The target is ribosome-binding factor A from Actinomycetota.

Target sequence: MRRVNEVIREVLGVAISTELKDPRIGFVTVTDVDTAPDLRAARVYVSVLGTEEEREETLAGLASAHGFLQGRIGDELRMKRTPTLTFSYDDTVEKGVRMSQMLDADDPDGEPR

Starting minibinder sequence: MTRRQRRVRRHHRLLHRLRLRLERRIANDPGFRDRYAGDPDFNPAGILRTVRVAEAAYEAYERYVRANQ

Modelled complex:
């Protein structure tokens, strides 16, 4: 299970960043993968730095690229059945930015000195 | 360098600085992780894990671009 998640994350990270040519797709980070125990489904968490509009366009581009990405995972995993991919937005980086801003307010210079 | 590459570099620097700020705070403020551990929005360990994963992805992309120029 954990190995399948890691392979999916690595393969999708490369495929999305280097192989998709859809101009709607900004730079996408695959932050986590949660493959169902029966290996029929995998939820792929993605982060997109940018505006809400840029995020929405990227998610639309990923949805239109679903077949390509599904095929790429199938080639790499060589399983009887390739898990069906579902993409979900991961807002953890935004939370991290907000936390950093809170730290800057309490400690005006959070940068290394 | 393309518009996309400039955005990627900018985002990479943001993630790098964010990681360093979080790591520094955890190192310099004993109990910081514990103080926020139960907070659904501000779990520092979970946030740092995700920021590290994101930063590594940006690093890998920039290496790929450099190698394929």
């Amino acid at each position: 299970m954990r190995r399948v998640n890691e392979v999916i994350r690595e393969v999708l990270g490369v495929a999305i960043s280097t192989e998709l040519k859809d101009p709607r797709i900004g730079f996408v980070t695959v932050t986590d993968v949660d493959t169902a125990p029966d290996l029929r489904a995998a939820r792929v968490y993605v982060s997109v730095l940018g505006t809400e509009e840029e995020r929405e366009e990227t998610l639309a581009g990923l949805a239109s690229a679903h077949g390509f990405l599904q095929g790429r995972i199938g080639d790499e995993l060589r399983m009887k059945r390739t898990p069906t991919l579902t993409f979900s937005y991961d807002d953890t980086v935004e939370k991290g930015v907000r936390m950093s801003q809170m730290l800057d307010a309490d400690d005006p210079d959070g940068e290394p000195r | 360098m393309t518009r996309r590459q400039r955005r990627v570099r900018r985002h990479h620097r943001l993630l790098h600085r964010l990681r360093l700020r979080l790591e520094r705070r955890i190192a310099n403020d004993p109990g910081f992780r514990d103080r926020y551990a139960g907070d659904p929005d501000f779990n520092p360990a979970g946030i740092l894990r995700t920021v590290r994963v994101a930063e590594a992805a940006y690093e890998a992309y920039e290496r790929y671009v450099r190698a394929n120029q």

Every structure and outcome described here comes from computation rather than measurement.

The first mutant puts proline in place of Arg4, valine in place of Leu22 and leucine in place of Asp41 in the binder. Arg4 hydrogen-bonds to the target backbone at Ser17 and Ile25, Leu22 rests on target Met99, and Asp41 forms a salt bridge with target Lys95. In simulations of the complex, this mutant is predicted to bind far less favorably than the starting design. No reliable pose emerges. Lost polar contacts and proline's strain on the first helix are plausible causes.

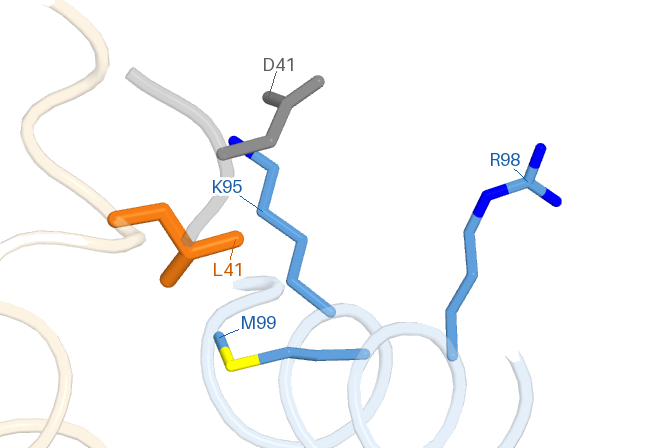
Leucine in place of Asp41 near target Lys95, Arg98 and Met99, with the old side chain gray, the new one orange and target residues blue. Dashes in these pictures mark polar contacts in a single prediction; only those that persist from model to model count as bonds in the text.

Next come alanine in place of Arg25, glycine in place of Asp41 and isoleucine in place of Tyr61. Arg25 lies against target Leu103, Asp41 pairs with target Lys95, and Tyr61 covers target Ser17, Thr18 and Phe27. Together these substitutions are predicted to disfavor binding. The binder's placement is uncertain, but each new side chain is smaller and may leave target surface uncovered.

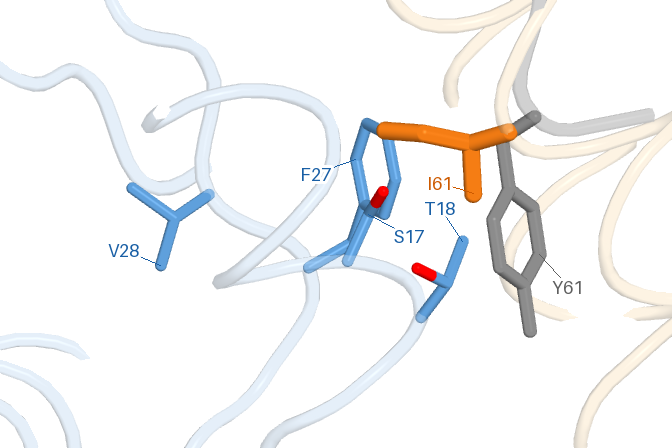
Isoleucine in place of Tyr61, overlaid on the earlier pose beside target Ser17, Thr18 and Phe27.

Another mutant has methionine in place of Arg7, tyrosine in place of Pro40 and asparagine in place of Thr50. Arg7 pairs with target Glu54, Pro40 grazes target Lys95, and Thr50 sits against target Thr31 and Thr92. The short version of the prediction: likely worse binding. The new contacts are unresolved, although uncharged methionine cannot keep the salt bridge.

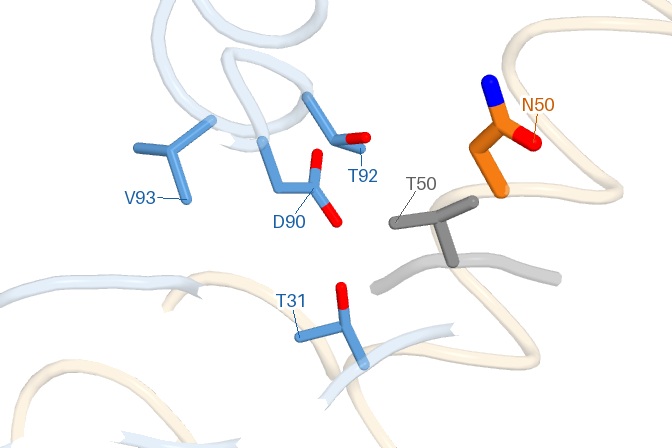
Asparagine in place of Thr50, with target Thr31, Asp90 and Thr92.

Histidine in place of Asp41, histidine in place of Thr50 and threonine in place of Tyr61 alter residues facing target Lys95, Thr92 and Phe27, respectively. For this mutant, the predicted strength of binding shrinks. With no dependable pose, the lost negative charge and lost aromatic cover are only candidate explanations.

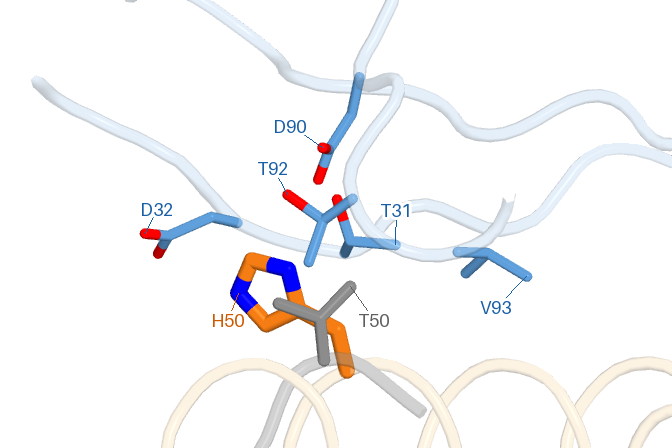
Histidine in place of Thr50, with target Thr31, Asp32 and Thr92.

Lysine in place of Arg7 comes with isoleucine in place of Pro44. Arg7 bridges to target Glu54, while Pro44, early in the third helix, touches target Met99. This mutant is predicted to bind more favorably than the starting design, and it becomes the current lead. Both new residues keep those partners. Binder Tyr58 gains target Leu49, while binder Leu22 and Ile47 lose their packing against target Met99. Isoleucine may suit the greasy methionine better, though the contacts do not clearly explain the gain.

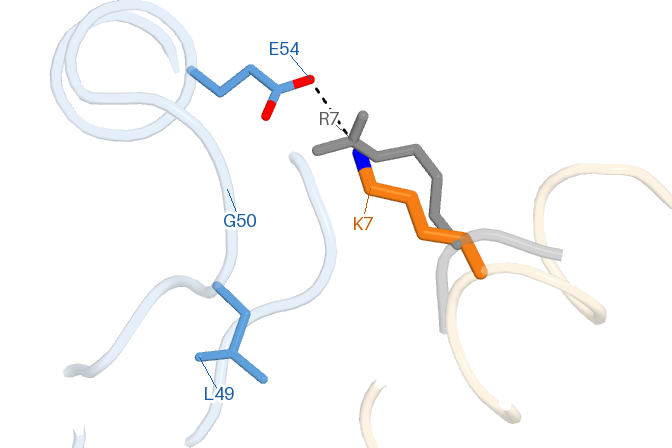
Lysine in place of Arg7, with target Leu49, Gly50 and Glu54.

The third helix now takes valine in place of Gly46, leucine in place of Ala54 and valine in place of Tyr58. Gly46 skims target Thr92, Ala54 hardly reaches target Thr29 and Val93, and Tyr58 lies on target Phe27 and Leu49. The combination is predicted to favor binding and becomes the current lead. Leu54 spreads over target Thr29, Thr31 and Ser47, Val46 stays marginal, and Val58 keeps only target Phe27. Leucine filling space above the target's strands is the likeliest reason, though it is not tested alone.

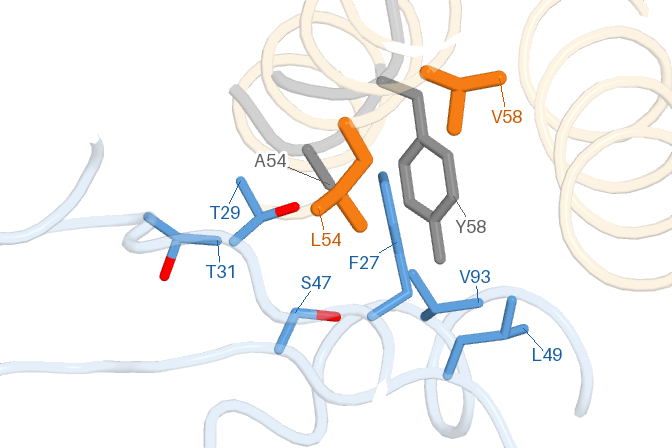
Leucine in place of Ala54 and valine in place of Tyr58, with target Phe27, Thr29, Thr31 and Ser47.

Glutamate in place of His11, glutamate in place of Tyr36 and leucine in place of Asp41 change residues that meet target Leu49, Met99 and Lys95, respectively. In short, much worse binding is expected. The model finds no convincing arrangement. Setting acids against hydrophobic side chains while removing one beside a lysine probably mismatches the surfaces.

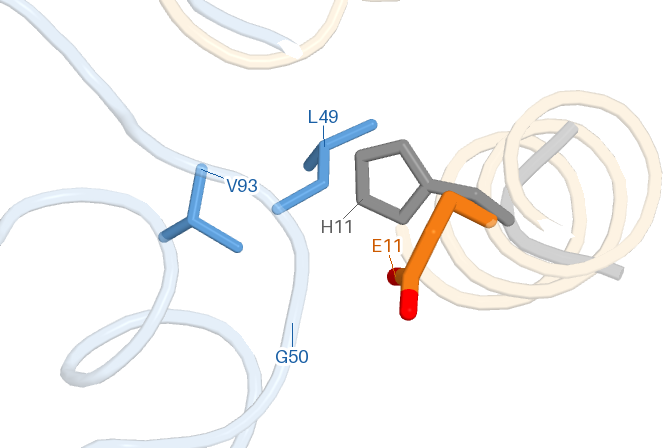
Glutamate in place of His11, with target Leu49, Gly50 and Val93.

The next mutant carries valine in place of Leu22, tyrosine in place of Arg25 and phenylalanine in place of Tyr36. Leu22 brushes target Met99, Arg25 brushes target Leu103, and Tyr36 presses on target Met99. Computed binding strength shrinks sharply. No trustworthy pose is available to explain this, though valine's poorer fit to helices might contribute.

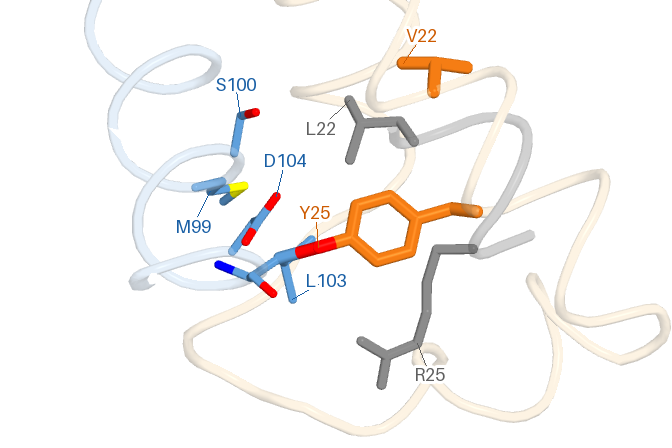
Tyrosine in place of Arg25 and valine in place of Leu22, with target Met99 and Leu103.

Tyrosine in place of Arg25 returns, now with alanine in place of Arg21. Arg25 lightly touches target Leu103, and Arg21 forms a salt bridge with target Asp104. The mutant is computed to bind far less favorably than the current lead. Tyr25 lies against target Leu103 and hydrogen-bonds to target Asp104, but Ala21 only grazes target Ser100, and packing elsewhere is lost at target Val93, Arg98 and Met99. The hydrogen bond may be poor compensation for the charge pair.

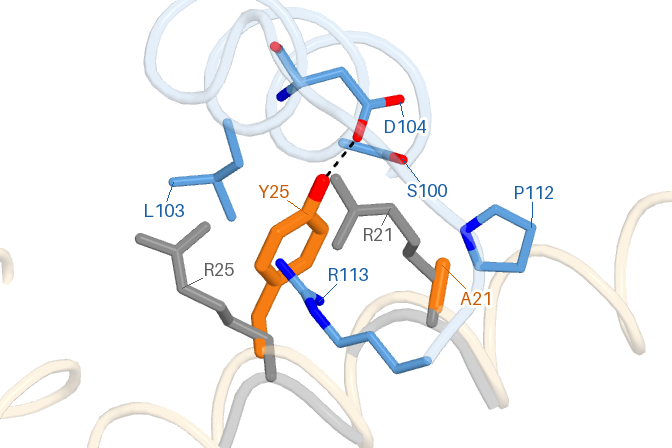
Tyrosine in place of Arg25 and alanine in place of Arg21, with target Ser100, Leu103 and Asp104.

Isoleucine goes in place of each of Val8, Thr50 and Val58. Val8 touches target Phe27 and Leu49, Thr50 meets target Thr92, and Val58 meets target Phe27. These substitutions are predicted to strongly disfavor binding. The binder shifts: Ile50 lies along the target helix from Thr92 to Met99, Ile8 loses target Leu49, and Ile58 has no stable partner. Binder Phe32 and Tyr36 leave target Met99, suggesting that the new packing displaces a better arrangement.

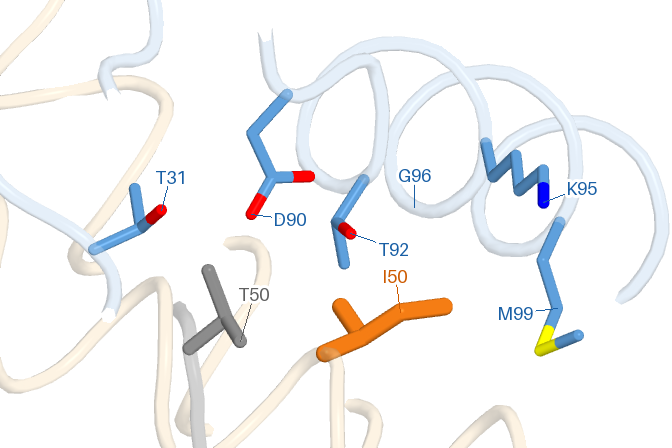
Isoleucine in place of Thr50, with target Thr92, Lys95, Gly96 and Met99.

Phenylalanine in place of His11 accompanies two reversions, arginine in place of Lys7 and tyrosine in place of Val58. The outgoing residues contact target Leu49, Glu54 and Phe27, respectively. The short version of the prediction: likely better binding, making this the current lead. Phe11 spans target Leu49 and Val93, the reverted positions keep their partners, and binder Tyr36 gains target Met102. A nonpolar ring plausibly suits that hydrophobic patch better than histidine, but the reversions may share the credit.

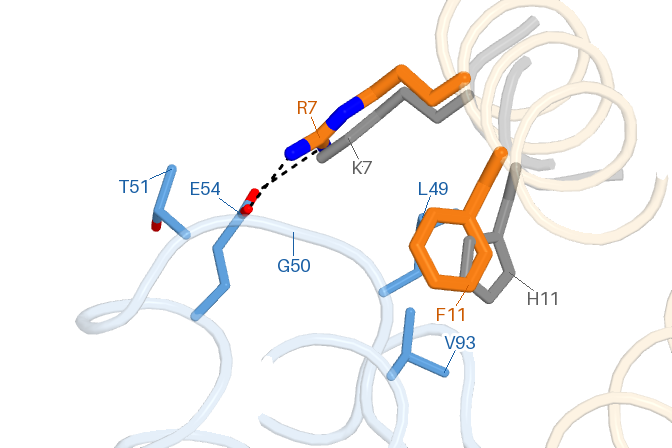
Arginine in place of Lys7 and phenylalanine in place of His11, with target Leu49, Glu54 and Val93.

Glycine in place of Leu14 is paired with valine in place of Tyr58. Leu14 skims target Val93 and Val97, and Tyr58 rests on target Phe27. For this mutant, modelled binding strength shrinks. Val58 still reaches target Phe27, but Gly14 makes no lasting contact and binder Phe11 loses target Val93. Since Val58 also appeared in an improved mutant, glycine loosening the first helix is a reasonable suspect, without clearing valine.

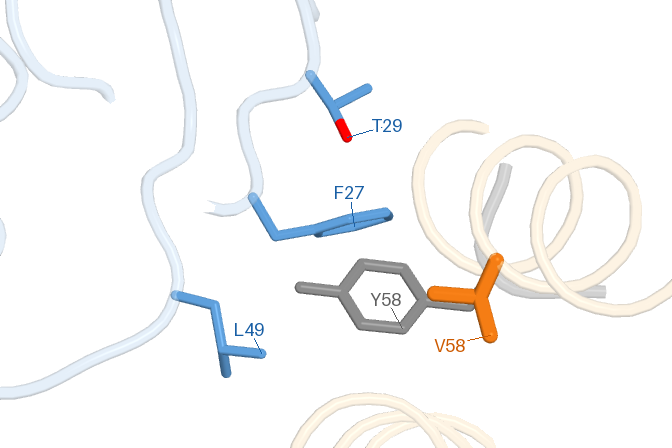
Valine in place of Tyr58, with target Phe27, Thr29 and Leu49.

Next are leucine in place of Phe42 and isoleucine in place of Thr50. Phe42 reaches from a loop onto target Arg98 and Met99, and Thr50 nestles against target Thr31 and Thr92. In simulations, this mutant is predicted to bind far less favorably than the current lead. Its pose is unreliable. The loop may need its broad ring, and position 50 may prefer threonine's compact, polar shape.

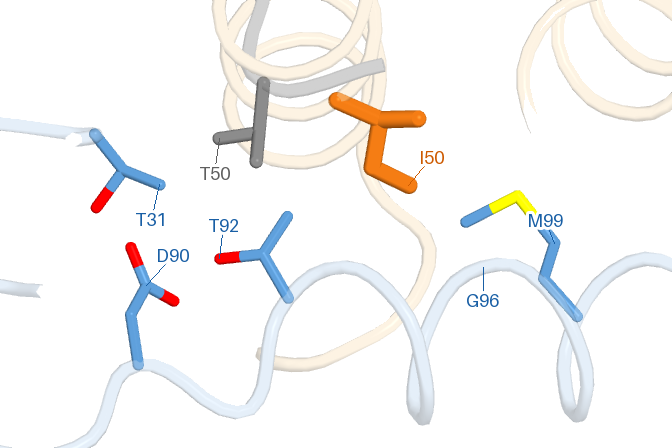
Isoleucine in place of Thr50, with target Thr31, Thr92 and Met99.

Serine in place of Ile47 joins tyrosine in place of Leu54. Ile47 lies against target Thr92 and Gly96, and Leu54 covers target Thr29, Thr31 and Ser47. The pair is predicted to heavily disfavor binding. No clear pose results, but serine probably gives too little hydrophobic surface, and tyrosine may crowd the strands.

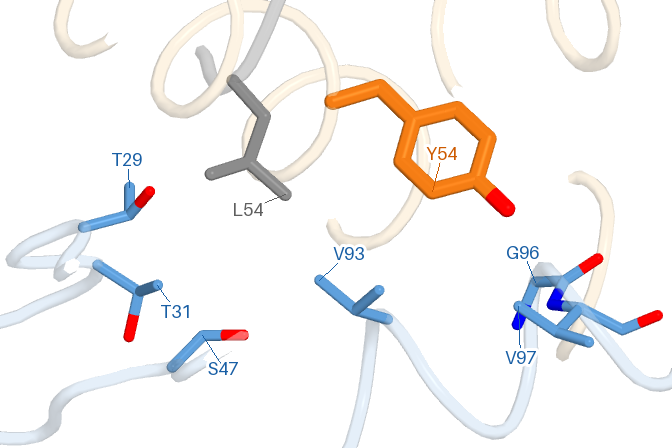
Tyrosine in place of Leu54, with target Thr29, Thr31 and Ser47.

Another mutant has phenylalanine in place of Val8, histidine in place of Asn28 and histidine in place of Thr50. Val8 contacts target Phe27 and Leu49, Asn28 grazes target Glu111, and Thr50 meets target Thr31 and Thr92. In brief, much worse binding is expected. Phe8 keeps its partners, His28 has no steady one, and His50 hydrogen-bonds to target Asp32, Asp90 and Thr92. Binder Arg49, however, loses its bond to the backbone of target Thr31. New hydrogen bonds may not repay the cost of displacing water and disturbing neighbors.

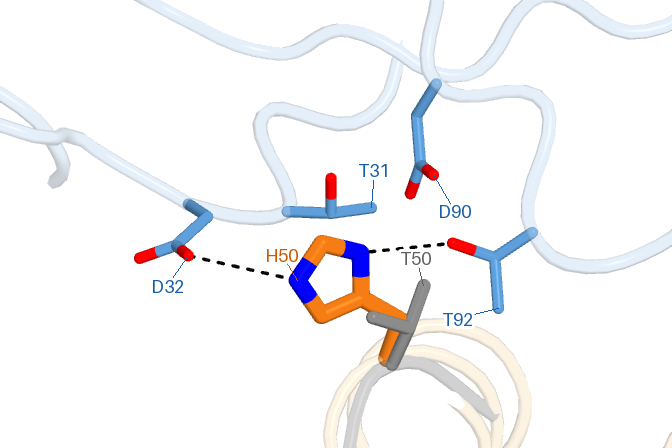
Histidine in place of Thr50, with target Thr31, Asp32, Asp90 and Thr92.

The first helix takes glutamate in place of Arg4, isoleucine in place of Phe11 and aspartate in place of Asn28. Arg4 leans on target Phe27, Phe11 spans target Leu49 and Val93, and Asn28 brushes target Glu111. Predicted binding strength falls. Glu4 and Ile11 make only glancing contacts, Asp28 holds none, and binder Leu15 loses target Val93. Thinner cover of the hydrophobic patch is the likely cost.

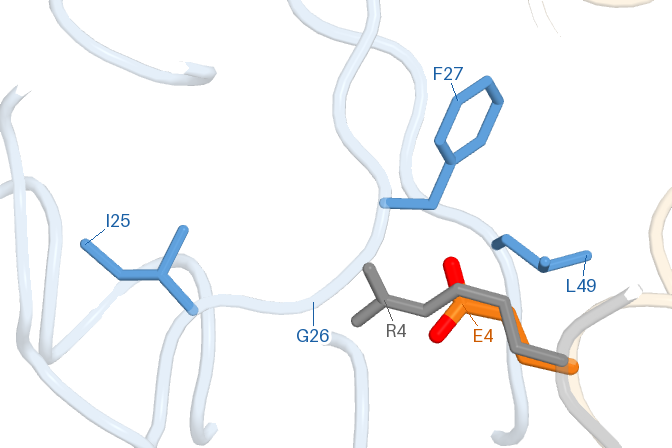
Glutamate in place of Arg4, with target Ile25, Phe27 and Leu49.

Proline in place of Arg25 comes with leucine in place of Phe32. Both old residues touch target Leu103, and Phe32, in the second helix, also meets target Met99. The mutant is expected to bind far less favorably than the current lead. Its contacts cannot be assigned, but proline may break the first helix while leucine offers less surface than the ring.

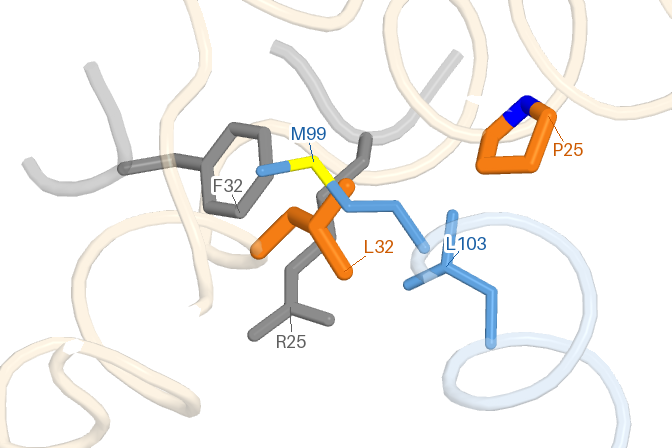
Proline in place of Arg25 and leucine in place of Phe32, with target Met99 and Leu103.

Alanine in place of Arg7 is combined with glutamate in place of Leu18. Arg7 pairs with target Glu54, and Leu18 sits over target Gly96. These substitutions are predicted to strongly disfavor binding. The binder has no settled placement. Alanine cannot form the salt bridge, and glutamate would probably bury a charge where glycine lets the helices approach closely.

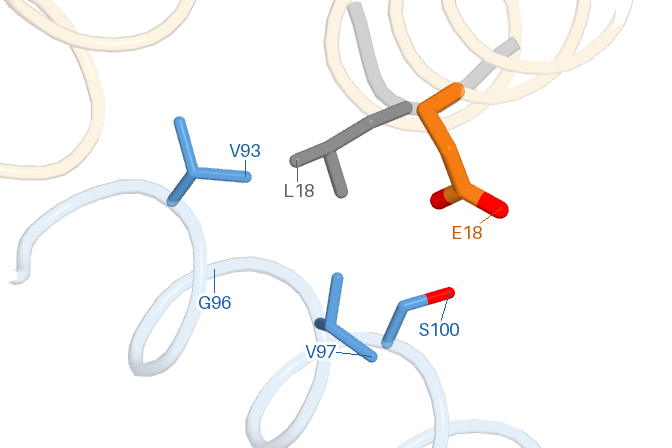
Glutamate in place of Leu18, overlaid on the earlier pose beside target Val93, Gly96 and Val97.

Lysine in place of Thr50 comes with phenylalanine in place of Tyr61. Thr50 contacts target Thr31 and Thr92, and Tyr61 rests on target Phe27. The short version of the prediction: likely worse binding. Phe61 keeps its partner, while Lys50 touches target Asp32 and Thr92 and forms a salt bridge with target Asp90. Binder Arg49 again loses its backbone hydrogen bond, suggesting that a larger residue at position 50 disturbs the local fit.

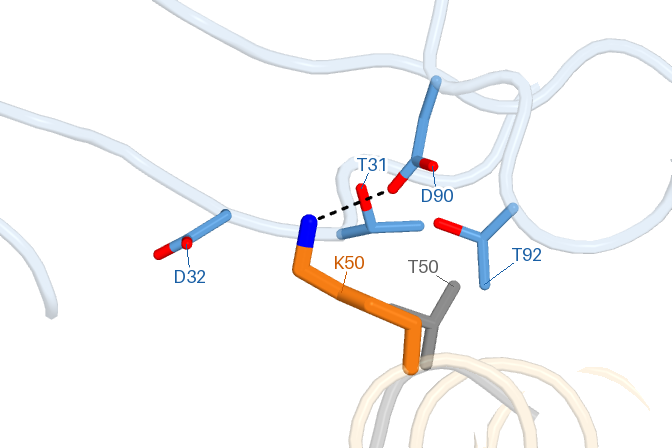
Lysine in place of Thr50, with target Thr31, Asp32, Asp90 and Thr92.

The best design overall is the lead that introduced Phe11, and it is predicted to bind far better than the start. It carries phenylalanine in place of His11, isoleucine in place of Pro44, valine in place of Gly46 and leucine in place of Ala54.

Final sequence: MTRRQRRVRRFHRLLHRLRLRLERRIANDPGFRDRYAGDPDFNIAVILRTVRVLEAAYEAYERYVRANQ

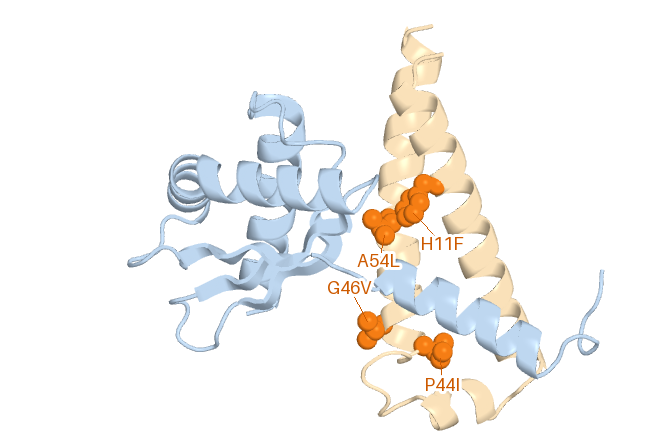
The final complex, with the target pale blue, the binder pale orange and side chains that differ from the start as orange spheres.

Against this target, the predictions favor broad hydrophobic cover. Binder Val8, Phe11, Leu15, Tyr58 and Tyr61 cover target Phe27, Leu49 and Val93, while a leucine at binder position 54 fills the space over the strands. Along the target helix, aliphatic binder residues at 18 and 47 flank target Gly96, and binder rings at 32, 36 and 42 join Ile44 around target Met99.

The favored designs also keep complementary charges: a basic residue at binder position 7 for target Glu54, binder Arg21 for target Asp104, Asp41 for target Lys95, and Arg49 for target Asp32. They retain a compact threonine at position 50, where every mutant with a replacement fares worse, even with added polar contacts. Because the substitutions come in groups, single-position lessons remain inferences, but the predictions argue against proline or glycine in the first helix, acids facing hydrophobic patches, and giving up established salt bridges.